Researcher: The target is a DUF1330 domain-containing protein: MTQTNAIILSFDADKAEEFERLFEKEVLPLWRRFKAEGKFVSASLTPVQDGNQGKRGVRDYILHVEVPSMSEHEAFDTNPDFTRFLPKAQEMQVAEPLVFLGQTLFQV

The starting binder is a nanobody, numbered sequentially rather than by an antibody scheme: QWQLVESGGGLVQAGGSLRLSCTASGFTISTYPSAWYRQTAGNEREWVAFIFRLGGTDYAKSVKGRFTISRDNAKNTVYLQMNSLKPEDTAVYYCATFEVEGWSWSPHSYWGQGTPVTVSS

The two are predicted to dock like this:
């Protein structure tokens, strides 16, 4: 049984492109490494384009990571490249993220 | 003051069983996810078992099928039932609870003092 970490992130719309560039530079290489090493089943960051939620001036993102177990989740969260990135991203957030963790019940 | 106290460790022969307890004081343990970790001399702590706030469980590959994590809300206690023990299970066992910090679940937010387990061959 794999584990899913899902996060709804809310950023200042004026800083969304800056956040995306920072993520691409500092997190995406780490995501690729974890995937190549078998530590990630999948990972994605998706800008929300439509839905029944939203606020003017805010850009929301769906961050979704699936890992084999809690061990791989902990390894990512404690990685120095991620812990160095995180405070920079938090300066651009307009709200605390919505963070969800669960065991993947069905997958194809 | 918020505390976690581990107990139930000891010396046991290979193939034996032990039940570890982790009792919380100052807070309600069922409002947080909890985990057991273990540590051998000279090594980092290793995750062993996890129980989600809503009751789902997950285990390290090395203990799956032998160890069971559970929670008794009335006693404010999390347990680790350890069956079919091996010498490789010798370690100090710690319990912890978790909080969300920013984007992450922090598995090290609150720790107990540990309870030693020795499995002799």
């Amino acid at each position: 049984m794999t584990q899913t970490n899902a996060i709804i992130l809310s950023f200042d719309a004026d800083k969304a492109e800056e956040f995306e560039r920072l993520f691409e530079k500092e997190v995406l290489p780490l995501w690729r490494r974890f995937k190549a090493e078998g530590k990630f089943v999948s990972a994605s960051l998706t800008p929300v384009q439509d839905g029944n939620q939203g606020k003017r001036g805010v850009r929301d993102y769906i961050l979704h990571v699936e890992v084999p177990s809690m061990s791989e989740h902990e390894a990512f969260d404690t990685n120095p490249d991620f812990t160095r990135f995180l405070p920079k991203a938090q300066e651009m957030q307009v709200a605390e993220p919505l963070v969800f963790l669960g065991q993947t019940l069905f997958q194809v | 003051q918020w505390q976690l106290v581990e107990s139930g460790g000891g010396l046991v022969q290979a193939g034996g069983s032990l039940r570890l307890s982790c009792t919380a004081s100052g807070f309600t343990i069922s409002t947080y996810p909890s985990a057991w970790y273990r540590q051998t001399a000279g090594n980092e702590r290793e995750w062993v078992a996890f129980i989600f706030r809503l009751g789902g469980t997950d285990y390290a590959k090395s203990v799956k099928g032998r160890f069971t994590i559970s929670r008794d809300n009335a006693k404010n206690t999390v347990y680790l039932q350890m069956n079919s023990l091996k010498p490789e299970d010798t370690a100090v066992y710690y319990c912890a609870t978790f909080e969300v910090e920013g984007w992450s679940w922090s598995p090290h937010s609150y720790w107990g003092q540990g309870t030693p387990v020795t499995v002799s061959s």

How does it sit?

Modeller: All structures and outcomes here are computed predictions, with no binding measured. In CDR3, Trp103 nestles among the target's Leu9, Phe19, Leu63, Phe82, Phe85, Leu86 and Ala89 and hydrogen-bonds to its Gln93. CDR2 meets target Met70 and the strand from Leu101 to Gln103, while framework Tyr37 hydrogen-bonds to target Glu74.

Researcher: What do the binder edits D58H and W103Y do?

Modeller: Asp58 in CDR2 grazes target Gln3, Ser69, Met70 and Gln103, and Trp103 fills that hydrophobic pocket. The candidate ranks far worse, with no reliable placement. Tyrosine may be too small and polar for the pocket, though neither edit is isolated.

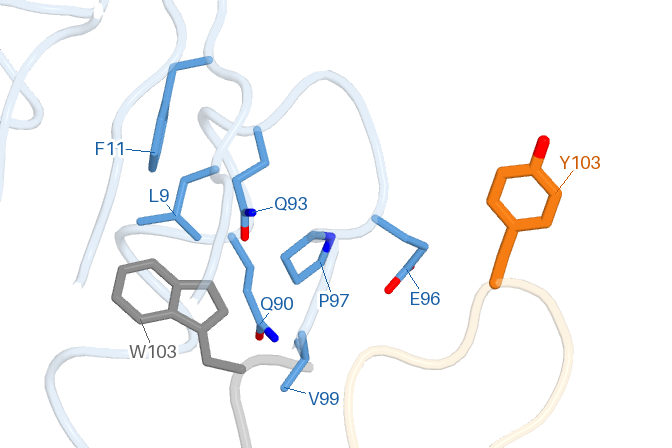
W103Y overlaid on the starting pose, with the old side chain gray, the new one orange and target residues, including Leu9 and Gln93, blue. Throughout, dashed lines are the polar contacts of just the one model drawn; the text counts only contacts that most of the models share.

Researcher: And P33Y with S106Y?

Modeller: Neither Pro33 in CDR1 nor Ser106 in CDR3 consistently touches the target. Predicted binding is much worse. Tyr33 reaches target Leu101, Tyr106 target Thr78 and Trp103 target Phe11, but Trp105 loses target Val99 and Leu101, perhaps crowded out by Tyr33.

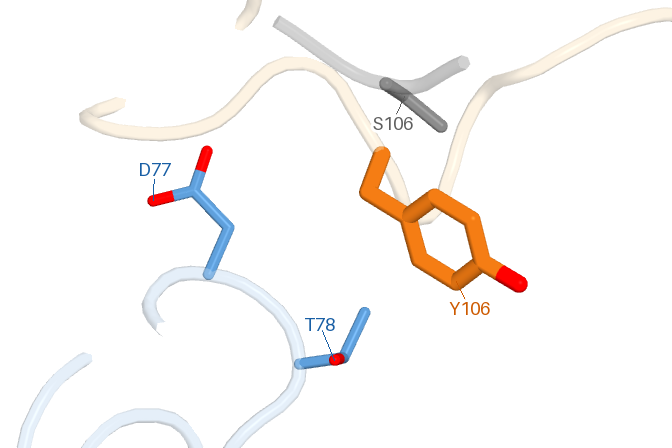
S106Y beside target Asp77 and Thr78.

Researcher: What about E101K with S106Y?

Modeller: Like Ser106, CDR3's Glu101 has no regular partner. This candidate ranks better and becomes the template for further edits. Tyr106 lies against target Glu74, Asp77 and Thr78, plausibly covering helix surface that serine cannot reach. Lys101 stays free, though its charge could contribute. Phe52 trades target Gly102 for Met70, and Trp105 loses target Val99.

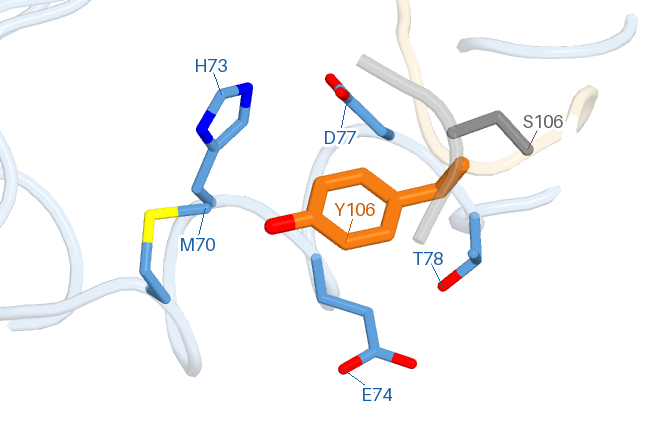
S106Y with target Met70, His73, Glu74, Asp77 and Thr78.

Researcher: How do W103Y and W105V fare?

Modeller: Trp103 occupies the pocket, and Trp105 rests on target Leu101. The pair is predicted to be very harmful, leaving the pose uncertain. Shrinking both rings probably removes too much hydrophobic surface.

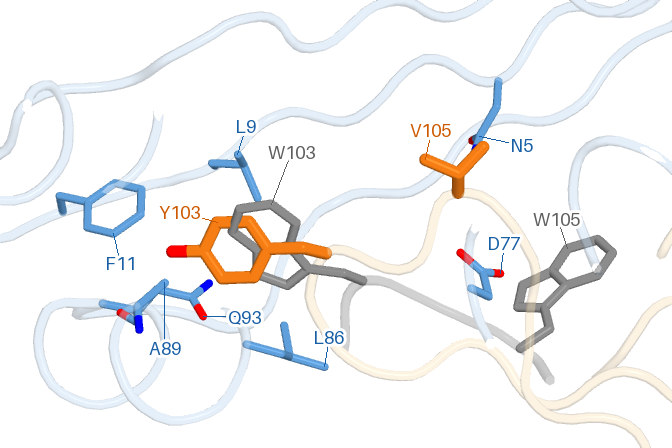
W103Y and W105V amid target residues including Leu9, Asp77 and Leu86.

Researcher: T57Y with G102Y?

Modeller: Thr57 makes a backbone hydrogen bond to target Gln103, and Gly102 skims target Gln90, Pro97 and Val99. This ranks far below the template. The nanobody sits differently, with Tyr102 against target Glu96 and Tyr57 disengaged. The loop may need glycine's flexibility beside Trp103.

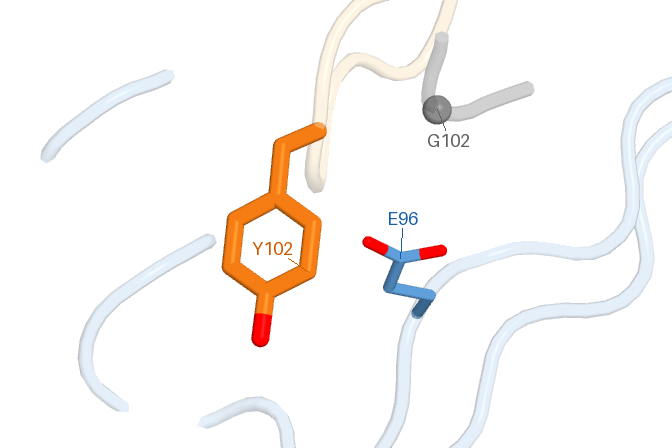
G102Y near target Glu96, with the template laid onto the candidate's pose.

Researcher: And two serines, D58S and G102S?

Modeller: In the template, Asp58 hydrogen-bonds to target Gln3 and the Met70 backbone, while Gly102 only brushes the surface. The candidate is predicted to bind far worse. In a different pose, Ser58 meets target Gln103 and Ser102 hydrogen-bonds to target Glu96, apparently a poor exchange for the aspartate's bonds.

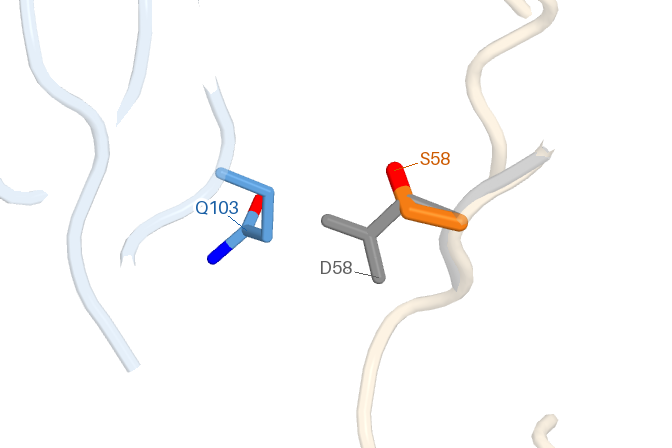
D58S near target Gln103, with the template laid onto the candidate's pose.

Researcher: Suppose G102S comes with W103P?

Modeller: Gly102 lies lightly by target Pro97, with Trp103 in the pocket. The ranking is much worse, and no dependable pose emerges. Proline likely leaves the pocket largely empty and constrains the loop.

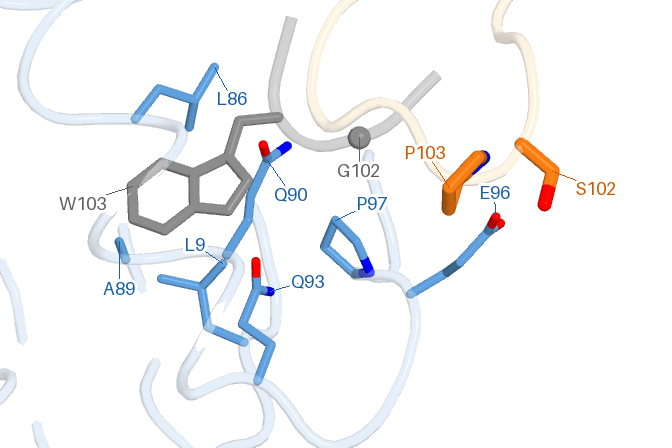
W103P and G102S on the template's pose, near target Leu86, Gln93 and Pro97.

Researcher: D58L with W105V?

Modeller: Asp58 bonds to target Gln3 and Met70, and Trp105 covers target Leu101. These edits are predicted to be strongly harmful. No trustworthy placement remains, possibly because leucine cannot make those bonds and valine has little reach.

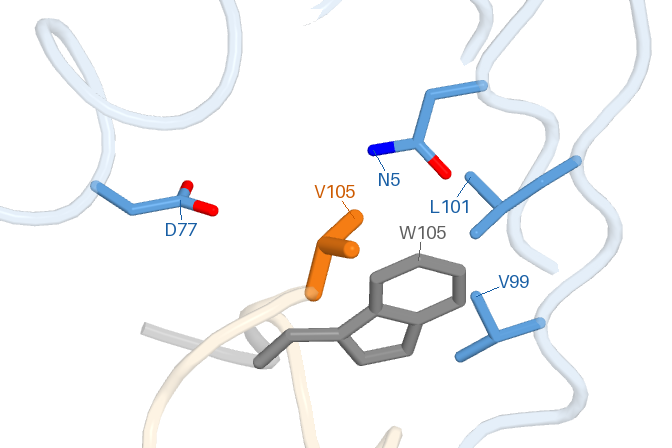
W105V with target Asn5, Asp77, Val99 and Leu101.

Researcher: What happens with D58G and G102A?

Modeller: They replace the hydrogen-bonding Asp58 and the lightly touching Gly102. The candidate ranks far worse. The pose shifts, leaving Gly58 grazing target Gln103 and Ala102 target Glu96. Contacts form elsewhere, but Tyr37 loses target Glu74 and Trp47 loses target Met70, suggesting that the original residues help seat the framework.

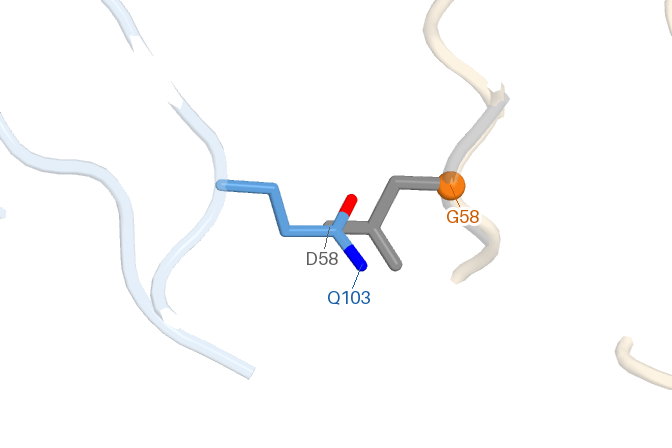
D58G near target Gln103, with the template laid onto the candidate's pose.

Researcher: And D58H with W103L?

Modeller: Asp58 holds target Gln3 and Met70, and Trp103 holds the pocket. Expected binding is far worse, with the placement unresolved. Leucine is hydrophobic but lacks tryptophan's breadth and hydrogen-bonding NH, which may matter alongside the lost aspartate.

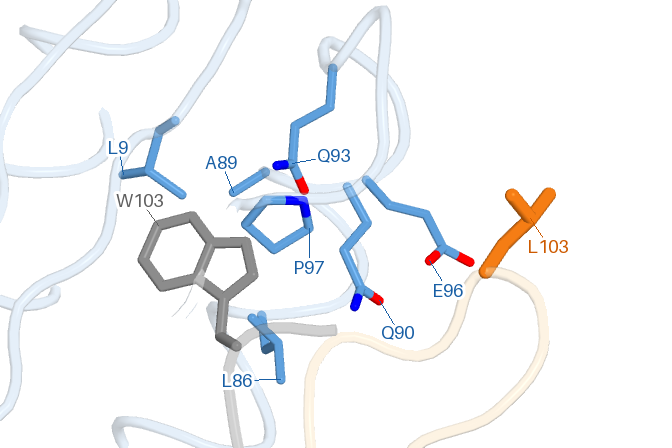
W103L on the template's pose, near target Leu9, Leu86 and Gln93.

Researcher: How about F98S and H108Y?

Modeller: In the template, neither Phe98 nor His108, both in CDR3, keeps a target contact. The pair is predicted to be helpful and is carried forward. Neither new residue engages the target, and Phe52 loses target Met70, so contacts do not explain the gain.

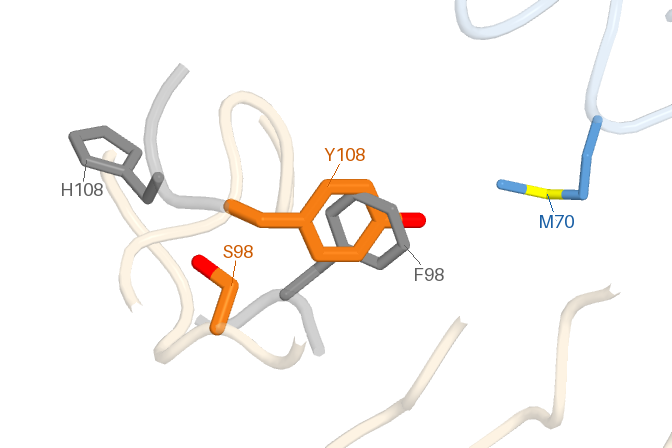
H108Y and F98S with target Met70.

Researcher: T31D alone?

Modeller: Thr31 in CDR1 has no lasting target contact. The edit is predicted to be harmless, ranking about the same, and is not kept. Asp31 also sits outside the interface, which is probably why.

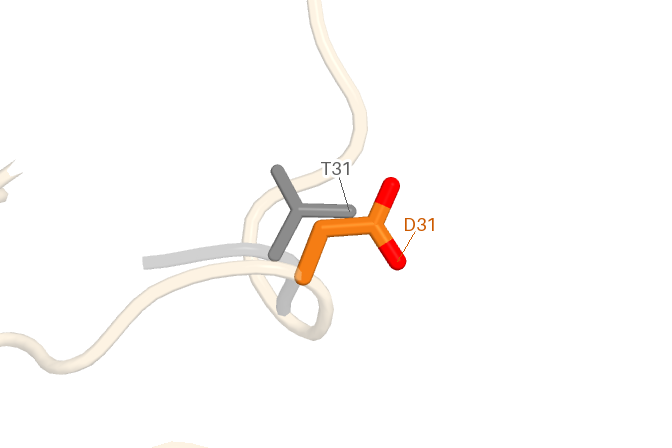
T31D, with no target residue close enough to draw.

Researcher: What does W105M do?

Modeller: Trp105 leans on target Leu101. The candidate ranks better and becomes the template. Met105 keeps that contact and adds target Met70 and His73, so a flexible chain seems to fit between strand and helix better than a rigid ring. Tyr106 also gains target His73, and Asp58's bond to target Gln3, which had lapsed, returns.

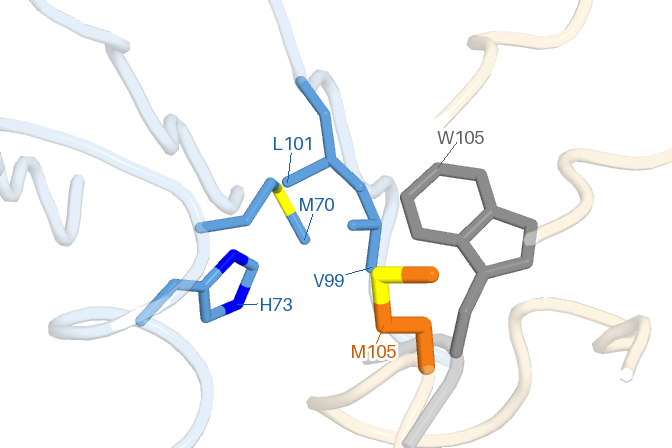
W105M among target Met70, His73, Val99 and Leu101.

Researcher: T57H with V100L?

Modeller: Thr57 has its backbone bond to target Gln103, and CDR3's Val100 touches target Val99. This one ranks worse. His57 preserves the bond, but Leu100 moves to target Leu101 and Tyr106 loses target His73. The longer leucine may disturb the loop's fit, although histidine could share responsibility.

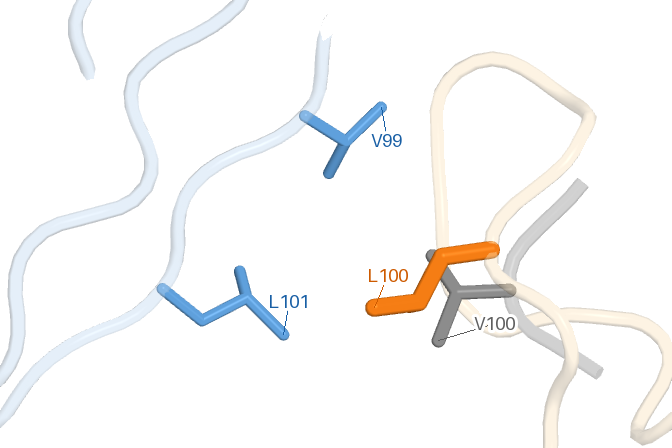
V100L beside target Val99 and Leu101.

Researcher: And T57N by itself?

Modeller: Thr57's partner is still target Gln103. The ranking is essentially unchanged, so the template stays. Asn57 retains the backbone bond, which presumably explains the tolerance, though Met105 slips off target His73.

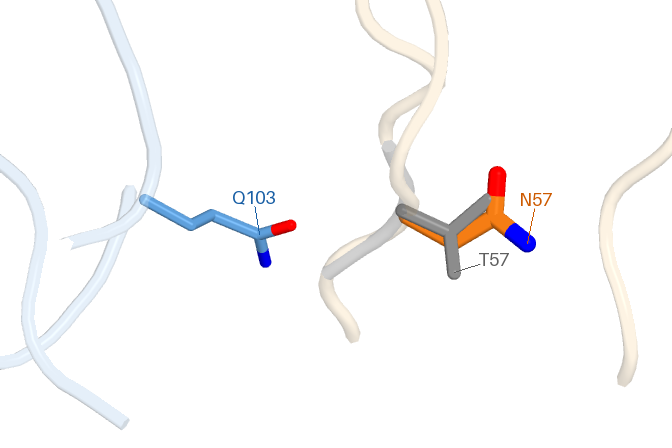
T57N beside target Gln103.

Researcher: What about K101Q and Y106T?

Modeller: Lys101 has no steady partner, whereas Tyr106 spans target His73, Glu74, Asp77 and Thr78. Together the edits are predicted to be very harmful. Thr106 hydrogen-bonds to target Asp77, but Asp58 loses its bond to target Gln3 and its packing against Met70, and Met105 loses target His73. The missing ring is a plausible cause, though the charge changes too.

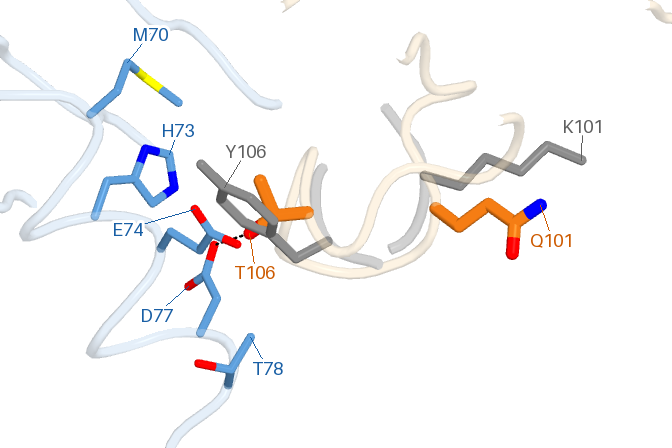
Y106T and K101Q with target residues including His73, Asp77 and Thr78.

Researcher: D58M with G102F?

Modeller: Asp58 bonds to target Gln3 and Met70, and Gly102 brushes target Gln90, Glu96, Pro97 and Val99. The candidate ranks far worse and cannot be placed with confidence. Lost hydrogen bonds and added bulk beside Trp103 could each contribute.

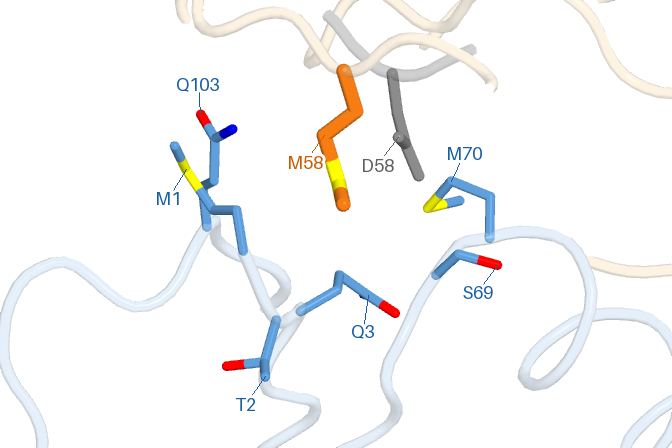
D58M near target Gln3, Ser69, Met70 and Gln103.

Researcher: Which design is best overall?

Modeller: The one carrying F98S, E101K, W105M, S106Y and H108Y, which ranks far better than the start and has a confidently predicted interface: QWQLVESGGGLVQAGGSLRLSCTASGFTISTYPSAWYRQTAGNEREWVAFIFRLGGTDYAKSVKGRFTISRDNAKNTVYLQMNSLKPEDTAVYYCATSEVKGWSMYPYSYWGQGTPVTVSS

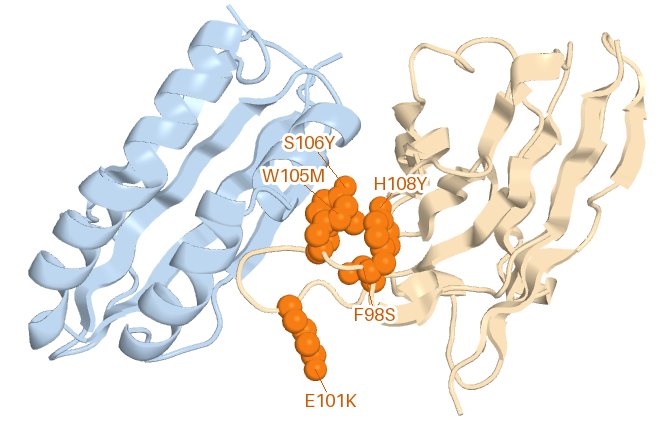
The final complex, with the target pale blue, the binder pale orange and side chains that differ from the start as orange spheres.

Researcher: So what does this target want from a binder?

Modeller: The predictions favor tryptophan at binder position 103 to fill the hydrophobic pocket and bond to target Gln93, a flexible methionine at 105 between target Met70 and Leu101, and tyrosine at 106 along the helix, accompanied by Lys101. They also favor keeping Asp58 for its hydrogen bonds, glycine at 102 and a compact valine at 100. The binder's aromatic Tyr37, Trp47, Phe50 and Phe52 support the interface but are untested, and position 57 accepts asparagine.

They disfavor shrinking Trp103, replacing Asp58 or Gly102, and putting valine at 105. Those edits appear only in pairs, so their individual costs remain uncertain.